# Fitting a minibinder to the strands and loops of a fluoroquinolone resistance protein

The surface covered by this binder was a stretch of strands and adjoining loops on the fluoroquinolone resistance protein from Pragia fontium, with exposed hydrophobic side chains set among acidic and basic ones. The binder was a helical miniprotein of 91 residues.

Target sequence: MKHREFYDQHFSRDDFPDDTIEHCHFYRCGFDRADLSELRFLHCKFYDEQHDAGCSFYRATLKDTLFSHCDLSMSDFRHTDAIGLEISDCKAQGTDFRGASFRNMIGQNSYFCTATLLRNNFCYASFEDVILEQCDLRENRWSEANLLAAKFSGSDLSGGEFHHIDWQSADFTCCDLTGCDLSQLDVRRVDLTGVKITQEQQSQLLEPLGIIVI

Starting binder: MHKESVLNILGGYKDAVSEEIVDRLIEQMKGDGYIGKFLLTRVRRKSKDGLFEELKKEIIEKIILLIEDEEKKKIVIEIFLEMIDQIKAAQ

The predicted pose of the binder on its target:
């Protein structure tokens, strides 16, 4: 499917006979409960500027689904089954991932997570209560995102932008935070056990304590 | 699991890993792409730290835990151990 425009339409798996969707525009479209597993959306737009509205993926299946170079702004990803979801080089401002699952359950109440979220703009997005442990989350803009009760333990968050987030409200233990501006992070209030930083970042953590780094 | 996904996850190590190994991995992880991506993320993280022997041990343990088919388990272990050797050799 290439170079198509769709308006106010609902999609299911049967609408996508080819696994690749390129340069398509979906204005005010719904994908609710659709099986989008392993589909590739390349250079697609899901945002309608005139109506300031995204698309709905509410309860969709996004197993190993790829969005690359897309505009996902204001789209609803709530309660999706998103194990292995990949979003790269996307506009994703104001997206909502509440209730999205990136987990694969292993017997006896254990699990692992898989998600690849690279070089996206997630400003104002919600990841409230989302579990993204040991995931590849490099080079995203998370500024002004709702990360309340999010669990990132062990994830690669390197190169991320975190302006105006509540650092205390999420789990950043064992994360790679190299390449991030940590100047708003208060080490007295955040559990940084196992966190990786570079030497260049040391002063960002120490100066708010009144320590002079030369 | 898509080839572009593998290359994105490997990042700076993508040129160290042969196309043959990438293709074999994609074939073996068909339908289980999220397991392959999880393992690739561990390879990148530990390779960045130079902990290649610890990485090999961890990868074997994770594959044994996550893959049920005994023949597939063996093949996937061989793929990842060769991948790790290619990355190590390029350092």
């Amino acid at each position: 499917m290439k170079h198509r425009e769709f308006y106010d339409q609902h999609f299911s798996r049967d609408d996508f006979p080819d696994d690749t969707i390129e340069h398509c525009h979906f204005y005010r479209c719904g994908f609710d409960r659709a099986d989008l597993s392993e589909l590739r959306f390349l250079h697609c737009k899901f945002y309608d500027e005139q109506h300031d509205a995204g698309c709905s993926f509410y309860r969709a299946t996004l197993k190993d689904t790829l969005f690359s170079h897309c505009d996902l702004s204001m789209s609803d990803f709530r309660h999706t089954d998103a194990i292995g979801l990949e979003i790269s080089d996307c506009k994703a401002q104001g997206t909502d991932f509440r209730g999205a699952s990136f987990r694969n359950m292993i017997g006896q109440n254990s699990y692992f997570c898989t998600a690849t979220l690279l070089r996206n703009n997630f400003c104002y997005a919600s990841f409230e209560d989302v579990i993204l442990e040991q995931c590849d989350l490099r080079e995203n803009r998370w500024s002004e995102a709702n990360l309340l009760a999010a669990k990132f333990s062990g994830s690669d968050l390197s190169g991320g932008e975190f302006h105006h987030i509540d650092w205390q409200s999420a789990d950043f233990t064992c994360c790679d935070l190299t390449g991030c501006d940590l100047s708003q992070l208060d080490v007295r209030r955040v559990d940084l056990t196992g966190v990786k930083i570079t030497q260049e970042q040391q002063s960002q953590l120490l100066e708010p304590l009144g320590i002079i780094v030369i | 699991m898509h080839k572009e996904s593998v290359l994105n996850i490997l990042g700076g190590y993508k040129d160290a890993v042969s196309e043959e190994i990438v293709d074999r991995l994609i074939e073996q992880m068909k339908g289980d792409g999220y397991i392959g991506k999880f393992l690739l993320t561990r390879v990148r993280r530990k390779s960045k730290d130079g902990l290649f022997e610890e990485l090999k041990k961890e990868i074997i343990e994770k594959i044994i835990l996550l893959i049920e088919d005994e023949e597939k388990k063996k093949i996937v272990i061989e793929i990842f151990l060769e991948m790790i050797d290619q990355i190590k050799a390029a350092q």

Nothing was measured in a lab: every structure and every effect came from computational prediction. Each round applied mutations to the running best binder, and they were carried forward only where stated.

## Helix 3 and the acidic loops

Round 1 tried R45I/L66I. Binder R45 lay against target D156 and hydrogen-bonded to the G154 backbone, close to the positive K196, while binder L66 touched target I106 and F112. The pair was predicted to improve binding and became the running best. I45 still met target D156, I66 kept F112, and binder Y34 and F38 gained contact with target K63 and T114, respectively. Relieving repulsion from K196 may have helped, though neither mutation was tested alone.

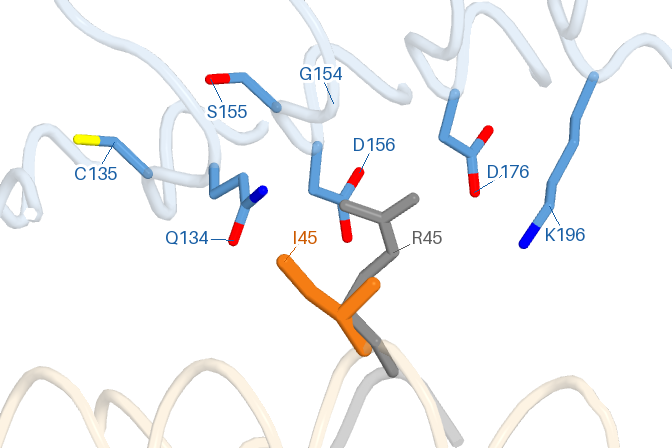
R45I, with the old side chain in gray, the new one in orange and target residues, including G154, D156 and K196, in blue. The close-ups each come from a single predicted structure, whose polar contacts are dashed; the text follows the consensus of the predictions, so the two can differ.

Round 2 combined E4R, at a helix 1 residue that only grazed target R40 and S68, with I45L, beside target D156. Together they were predicted to impair binding. L45 kept its contact, but R4 found no steady partner and binder N8 slipped off target L118. Replacing a negative charge with a positive one near R40 was a plausible cause.

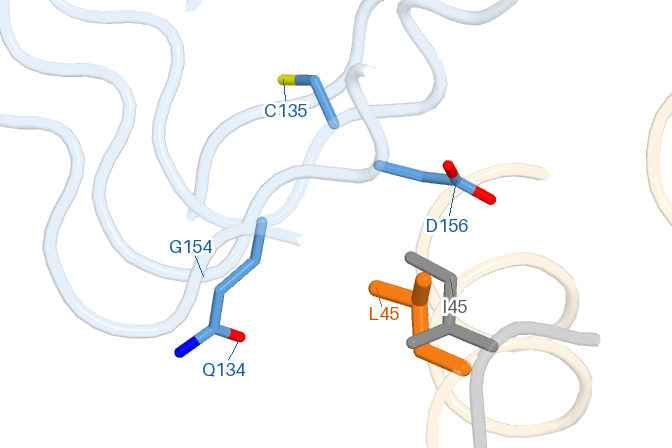
I45L beside target Q134, G154 and D156.

## The N-terminal end and its neighbors

In round 3, H2T/D32E/G33K changed a histidine resting on target R40, a loop aspartate skimming target D64, and a helix 3 glycine whose backbone hydrogen-bonded to D64. Predicted binding was severely impaired. K33 formed salt bridges with target E38 and D64, but T2 had no stable contact, and helix 1 lost links to target E86, L118 and R138. The new salt bridges may have come at the cost of displacing that helix.

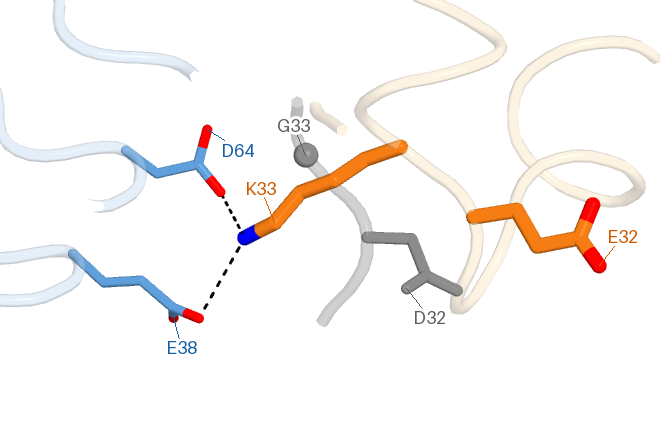
G33K and D32E with target E38 and D64.

Round 4, H2N/S5Q, replaced the same histidine on target R40 and a serine hydrogen-bonded to target E86. This was predicted to impair binding greatly. Both new side chains only brushed those partners, and binder N8 and G33 lost contacts too, although binder K37 gained one with target T114. Polarity alone apparently could not substitute for the right length and shape.

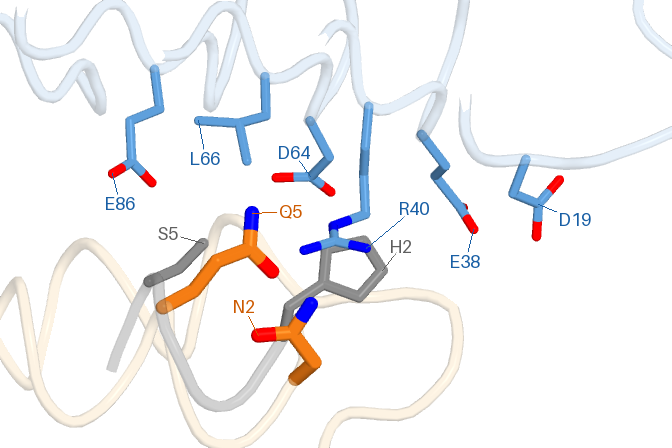
H2N and S5Q near target R40 and E86.

Round 5 paired S5D, at the serine bonded to target E86, with I9L, at a residue loosely touching target T116, D136 and R138. The prediction was impaired binding. L9 settled against T116 and D136, and D5 formed a salt bridge with target R40, but it also sat near the negative E86. That repulsion, along with binder N8 leaving target L118, may have outweighed the gains.

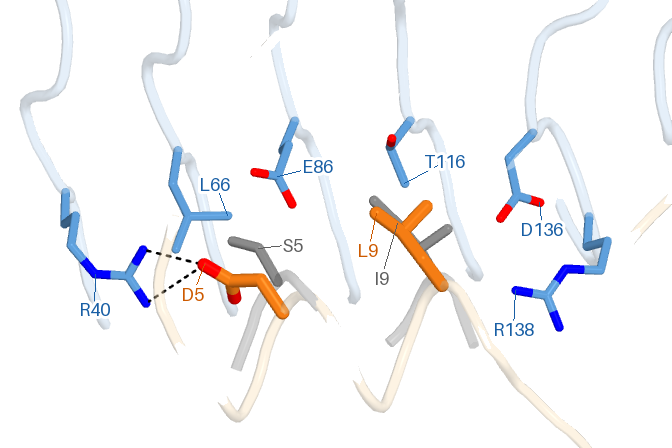
I9L and S5D among target R40, E86, T116 and D136.

For round 6 the mutations were H2R/L65K/I75A. Binder H2 leaned on target R40, L65 covered target I106, and I75 had no steady target contact. The set was predicted to impair binding. R2 reached target E86 and the E38 and D64 backbones, but brought its charge close to R40. K65 stayed on I106, while binder N8 and G33 each lost a contact. Positive charge probably suited neither a neighboring arginine nor a hydrophobic patch.

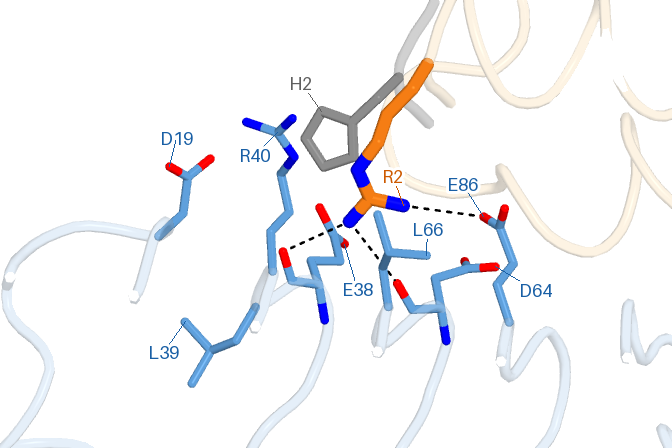
H2R with target E38, R40, D64 and E86.

## The aromatic center and its rim

Round 7 introduced F38S/E61K/K73R. Only binder F38 had steady target contacts, with F112 and T114. The combination was predicted to impair binding sharply, and the binder could no longer be placed reliably. Losing the ring, which could shield target F112 from water, was the likeliest cause, although the other mutations could have contributed.

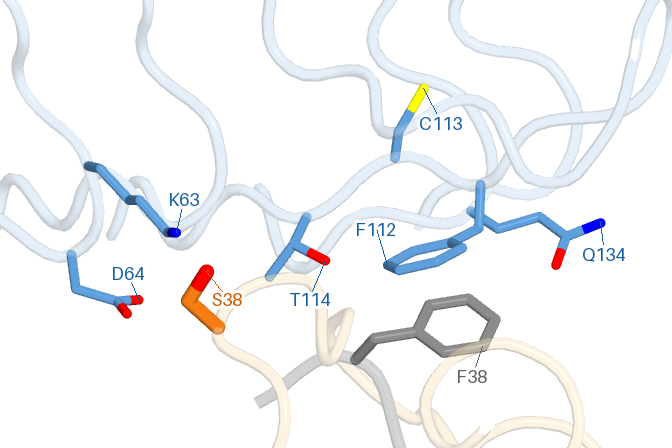
F38S, laid onto the earlier design's pose, near target F112 and T114.

Round 8 tested Y34W/R44E. Binder Y34 nestled among target K63, D64, I83, N104, F112 and T114, while R44 formed salt bridges with target D136 and D156. Modelled binding was heavily impaired, and no trustworthy arrangement of the complex emerged. Tryptophan may have been too bulky for the tyrosine's niche, and glutamate would have faced two acids. Either could have been responsible.

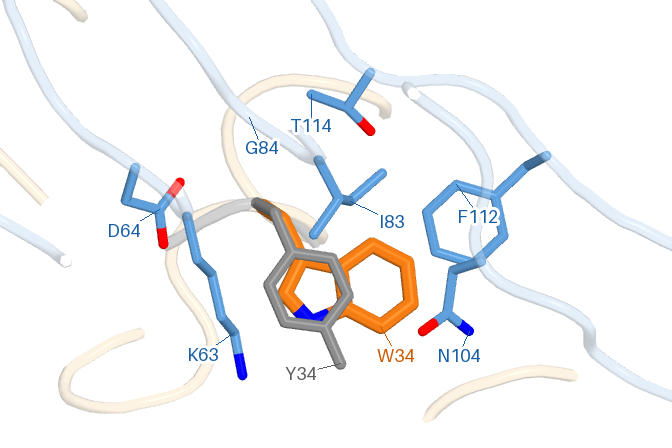
Y34W, superimposed on the earlier design's pose, among target D64, I83, N104 and F112.

In round 9, I9H/I35E/I66Y replaced isoleucines that respectively grazed the target around T116, grazed F112 and rested on F112. These were predicted to impair binding. H9 gained a hydrogen bond to T116 and Y66 reached target I106, but binder G33 lost its bond to target D64 and Y34 left target K63. Extra bulk, or the charge of E35 beside a hydrophobic ring, may have shifted helix 3.

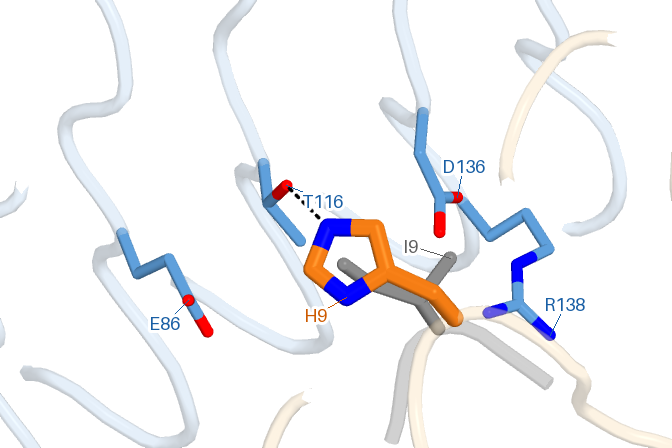
I9H beside target T116, D136 and R138.

Round 10 brought F38Y/R42E, changing the ring on target F112 and T114 and an arginine lying against target Q134. Binding was predicted to improve, so this became the running best. Y38 kept the same partners, and E42 only skimmed Q134. The contacts did not explain the gain.

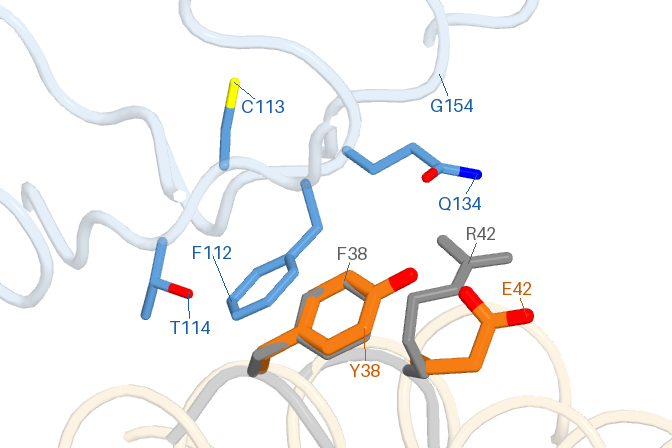
F38Y and R42E with target F112, T114 and Q134.

Round 11 was K48R/L65F/I66L. Binder K48 bridged target D156 and D176, while L65 and I66 covered target I106 and F112. The mutations were predicted to impair binding. Both hydrophobic contacts survived, but R48 paired only with D176. Lysine may have fitted better between the two acids, though the altered shapes on helix 4 could also have mattered.

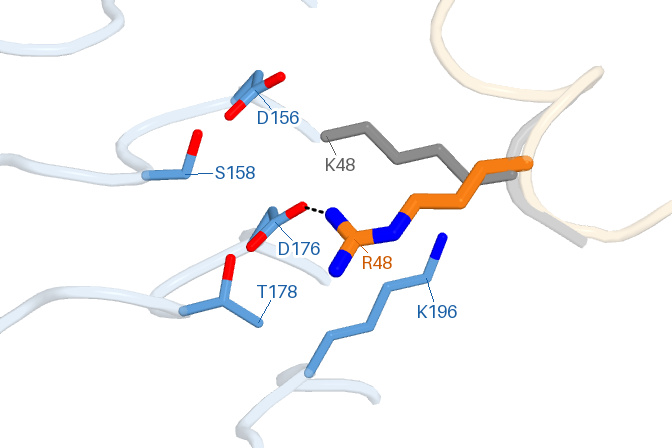
K48R near target D156, D176 and K196.

## Helices 1 and 3 across the site

Round 12 tried N8D/D32E/E42Q. Binder N8 touched target L118 and made a backbone hydrogen bond to target R138, whereas D32 and E42 hardly reached target D64 and Q134. The trio was predicted to improve binding and was carried forward as the running best. D8 kept the old contacts and added a salt bridge to target R119. Q42 hydrogen-bonded to both the backbone and side chain of Q134, and binder I9 settled onto target T116. Since E32 remained peripheral, the new polar pairings at 8 and 42 were the likely contributors, in unknown shares.

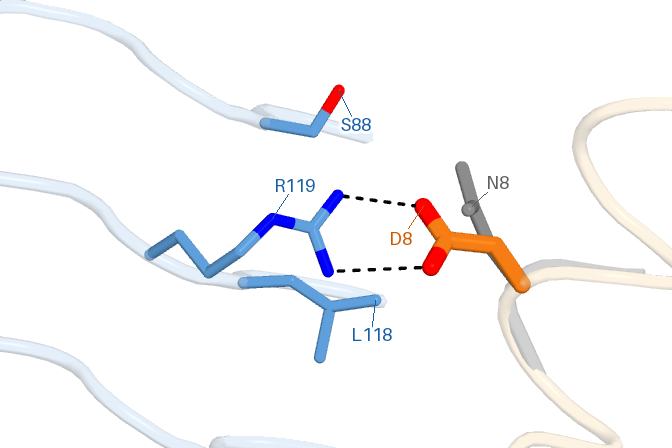
N8D beside target S88, L118 and R119.

Round 13, Y38F/I59M, removed the hydroxyl from the ring on target F112 and T114 and changed a helix 4 residue with no steady target partner. Predicted binding was essentially unchanged, and the running best stayed. F38 made the same contacts, though binder Q42 sat less snugly on target Q134. This suggested that the ring mattered more than its hydroxyl.

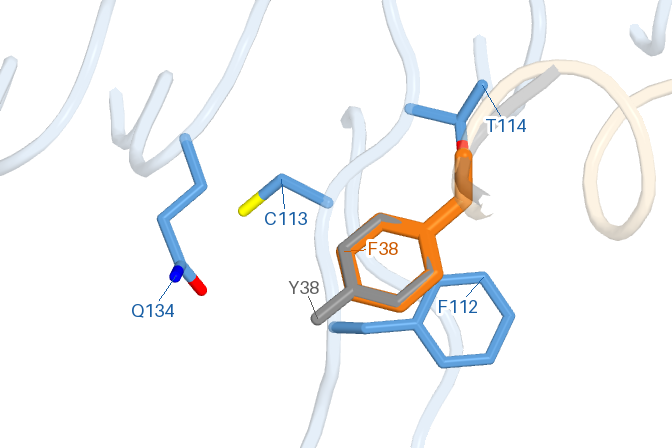
Y38F against target F112 and T114.

In round 14, G33K/I66G altered the glycine bonded through its backbone to target D64 and the isoleucine on target F112. The pair was predicted to impair binding severely. K33 again paired with target E38 and D64, but G66 lost F112, binder H2 left target R40, and D8 left target L118 and R119. As in round 3, lysine at 33 coincided with a loosened N-terminal region, hinting at crowding, although removing a hydrophobic side chain was probably costly too.

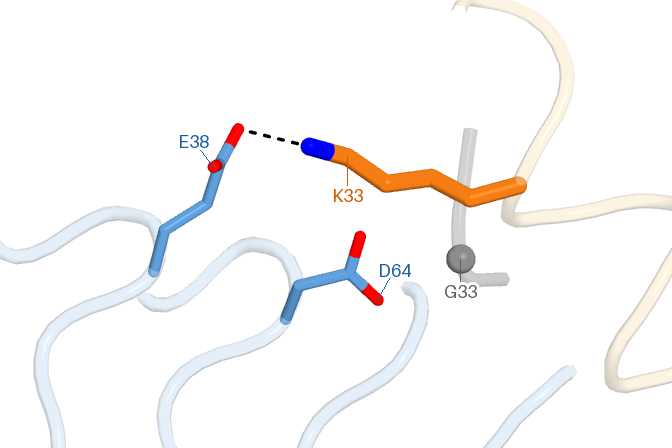
G33K next to target E38 and D64.

Round 15 combined I9L/Y38N/T41E. Binder I9 had rested on target T116, Y38 on target F112 and T114, and T41 on target C135 and D136. A large impairment of binding was predicted, with no dependable placement of the binder. As in round 7, the ring at 38 was gone, and a glutamate beside D136 may have added repulsion.

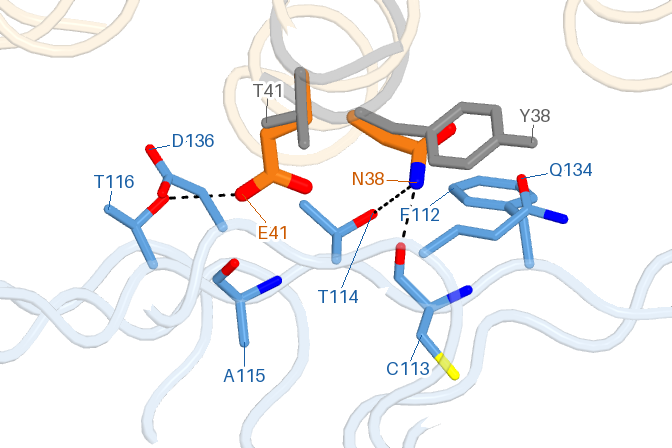
Y38N and T41E, overlaid on the earlier design's pose, near target F112, T114 and D136.

Round 16 applied S5G/R44E/I66L to the serine bonded to target E86, the arginine bridging target D136 and D156, and the isoleucine on target F112. This was predicted to impair binding. G5 lost the hydrogen bond and E44 faced both aspartates with a like charge, which probably outweighed new contacts such as binder L66 with target I106. The complex still held together in the prediction, so R44E alone seemed unlikely to explain round 8.

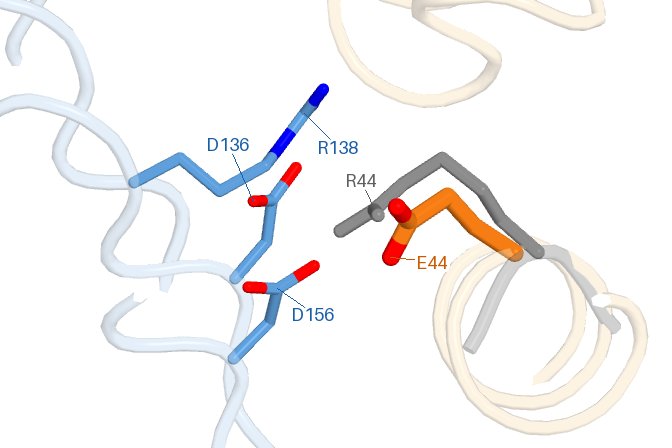
R44E facing target D136, R138 and D156.

Round 17 made the mutations S5F/D8Y, where the binder's serine had bonded to target E86 and its aspartate had engaged target L118, R119 and R138. They were predicted to impair binding strongly. F5 merely lay against E86, Y8 moved to target T116, and binder H2, I9 and G33 lost contacts. Helix 3 picked up some packing, but that apparently could not replace the small polar partners.

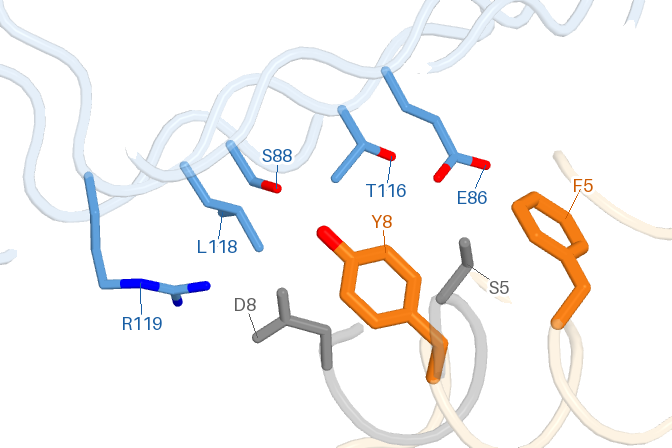
D8Y and S5F among target E86, T116, L118 and R119.

Round 18 paired R44S, at the arginine between target D136 and D156, with I66L, over target F112. Computed binding was impaired. Binder L66 added target I106, but S44 had no lasting contact, and binder I9, G33 and Q42 each lost an interaction. The missing salt bridges were a likely cause, though I66L was also present in rounds 11 and 16 and could have shared the blame.

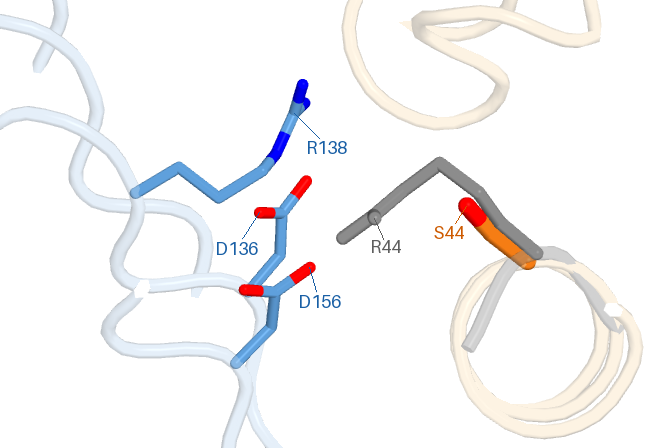
R44S with target D136, R138 and D156.

## The whole interface

The overall best was the design from round 12, which differed from the start by N8D/D32E/F38Y/R42Q/R45I/L66I. Together these were predicted to improve binding greatly, and the interface was modelled with confidence.

Final binder: MHKESVLDILGGYKDAVSEEIVDRLIEQMKGEGYIGKYLLTQVRIKSKDGLFEELKKEIIEKIILIIEDEEKKKIVIEIFLEMIDQIKAAQ

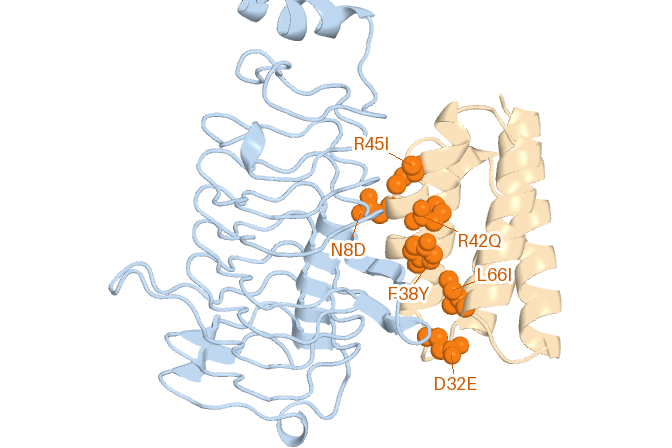
The whole final complex, with the target in pale blue, the binder in pale orange and side chains that differ from the start as orange spheres.

Because mutations always came in groups, the preferences at single positions remained inferences. At the center, the predictions favored binder Y34 in its niche and an aromatic ring, phenylalanine or tyrosine, at 38 over target F112 and T114. Beside these, the aliphatic binder residues L65 and I66 covered target I106 and F112.

Around that center, they favored matched polar partners. On helix 3, binder K37 paired with target D64 and E86, R44 and K48 with the target's acidic D136, D156 and D176, and Q42 with target Q134, alongside an uncharged isoleucine at 45. Near the N-terminus, they favored binder H2 on target R40, S5 on target E86 and D8 beside target R119.

The predictions argued against removing the ring at binder position 38, putting acids at 5, 41 or 44 near the target's own acids, and adding bulk at 5, 8, 33 or 34. A new salt bridge accompanied a predicted improvement only when the rest of the interface stayed in place.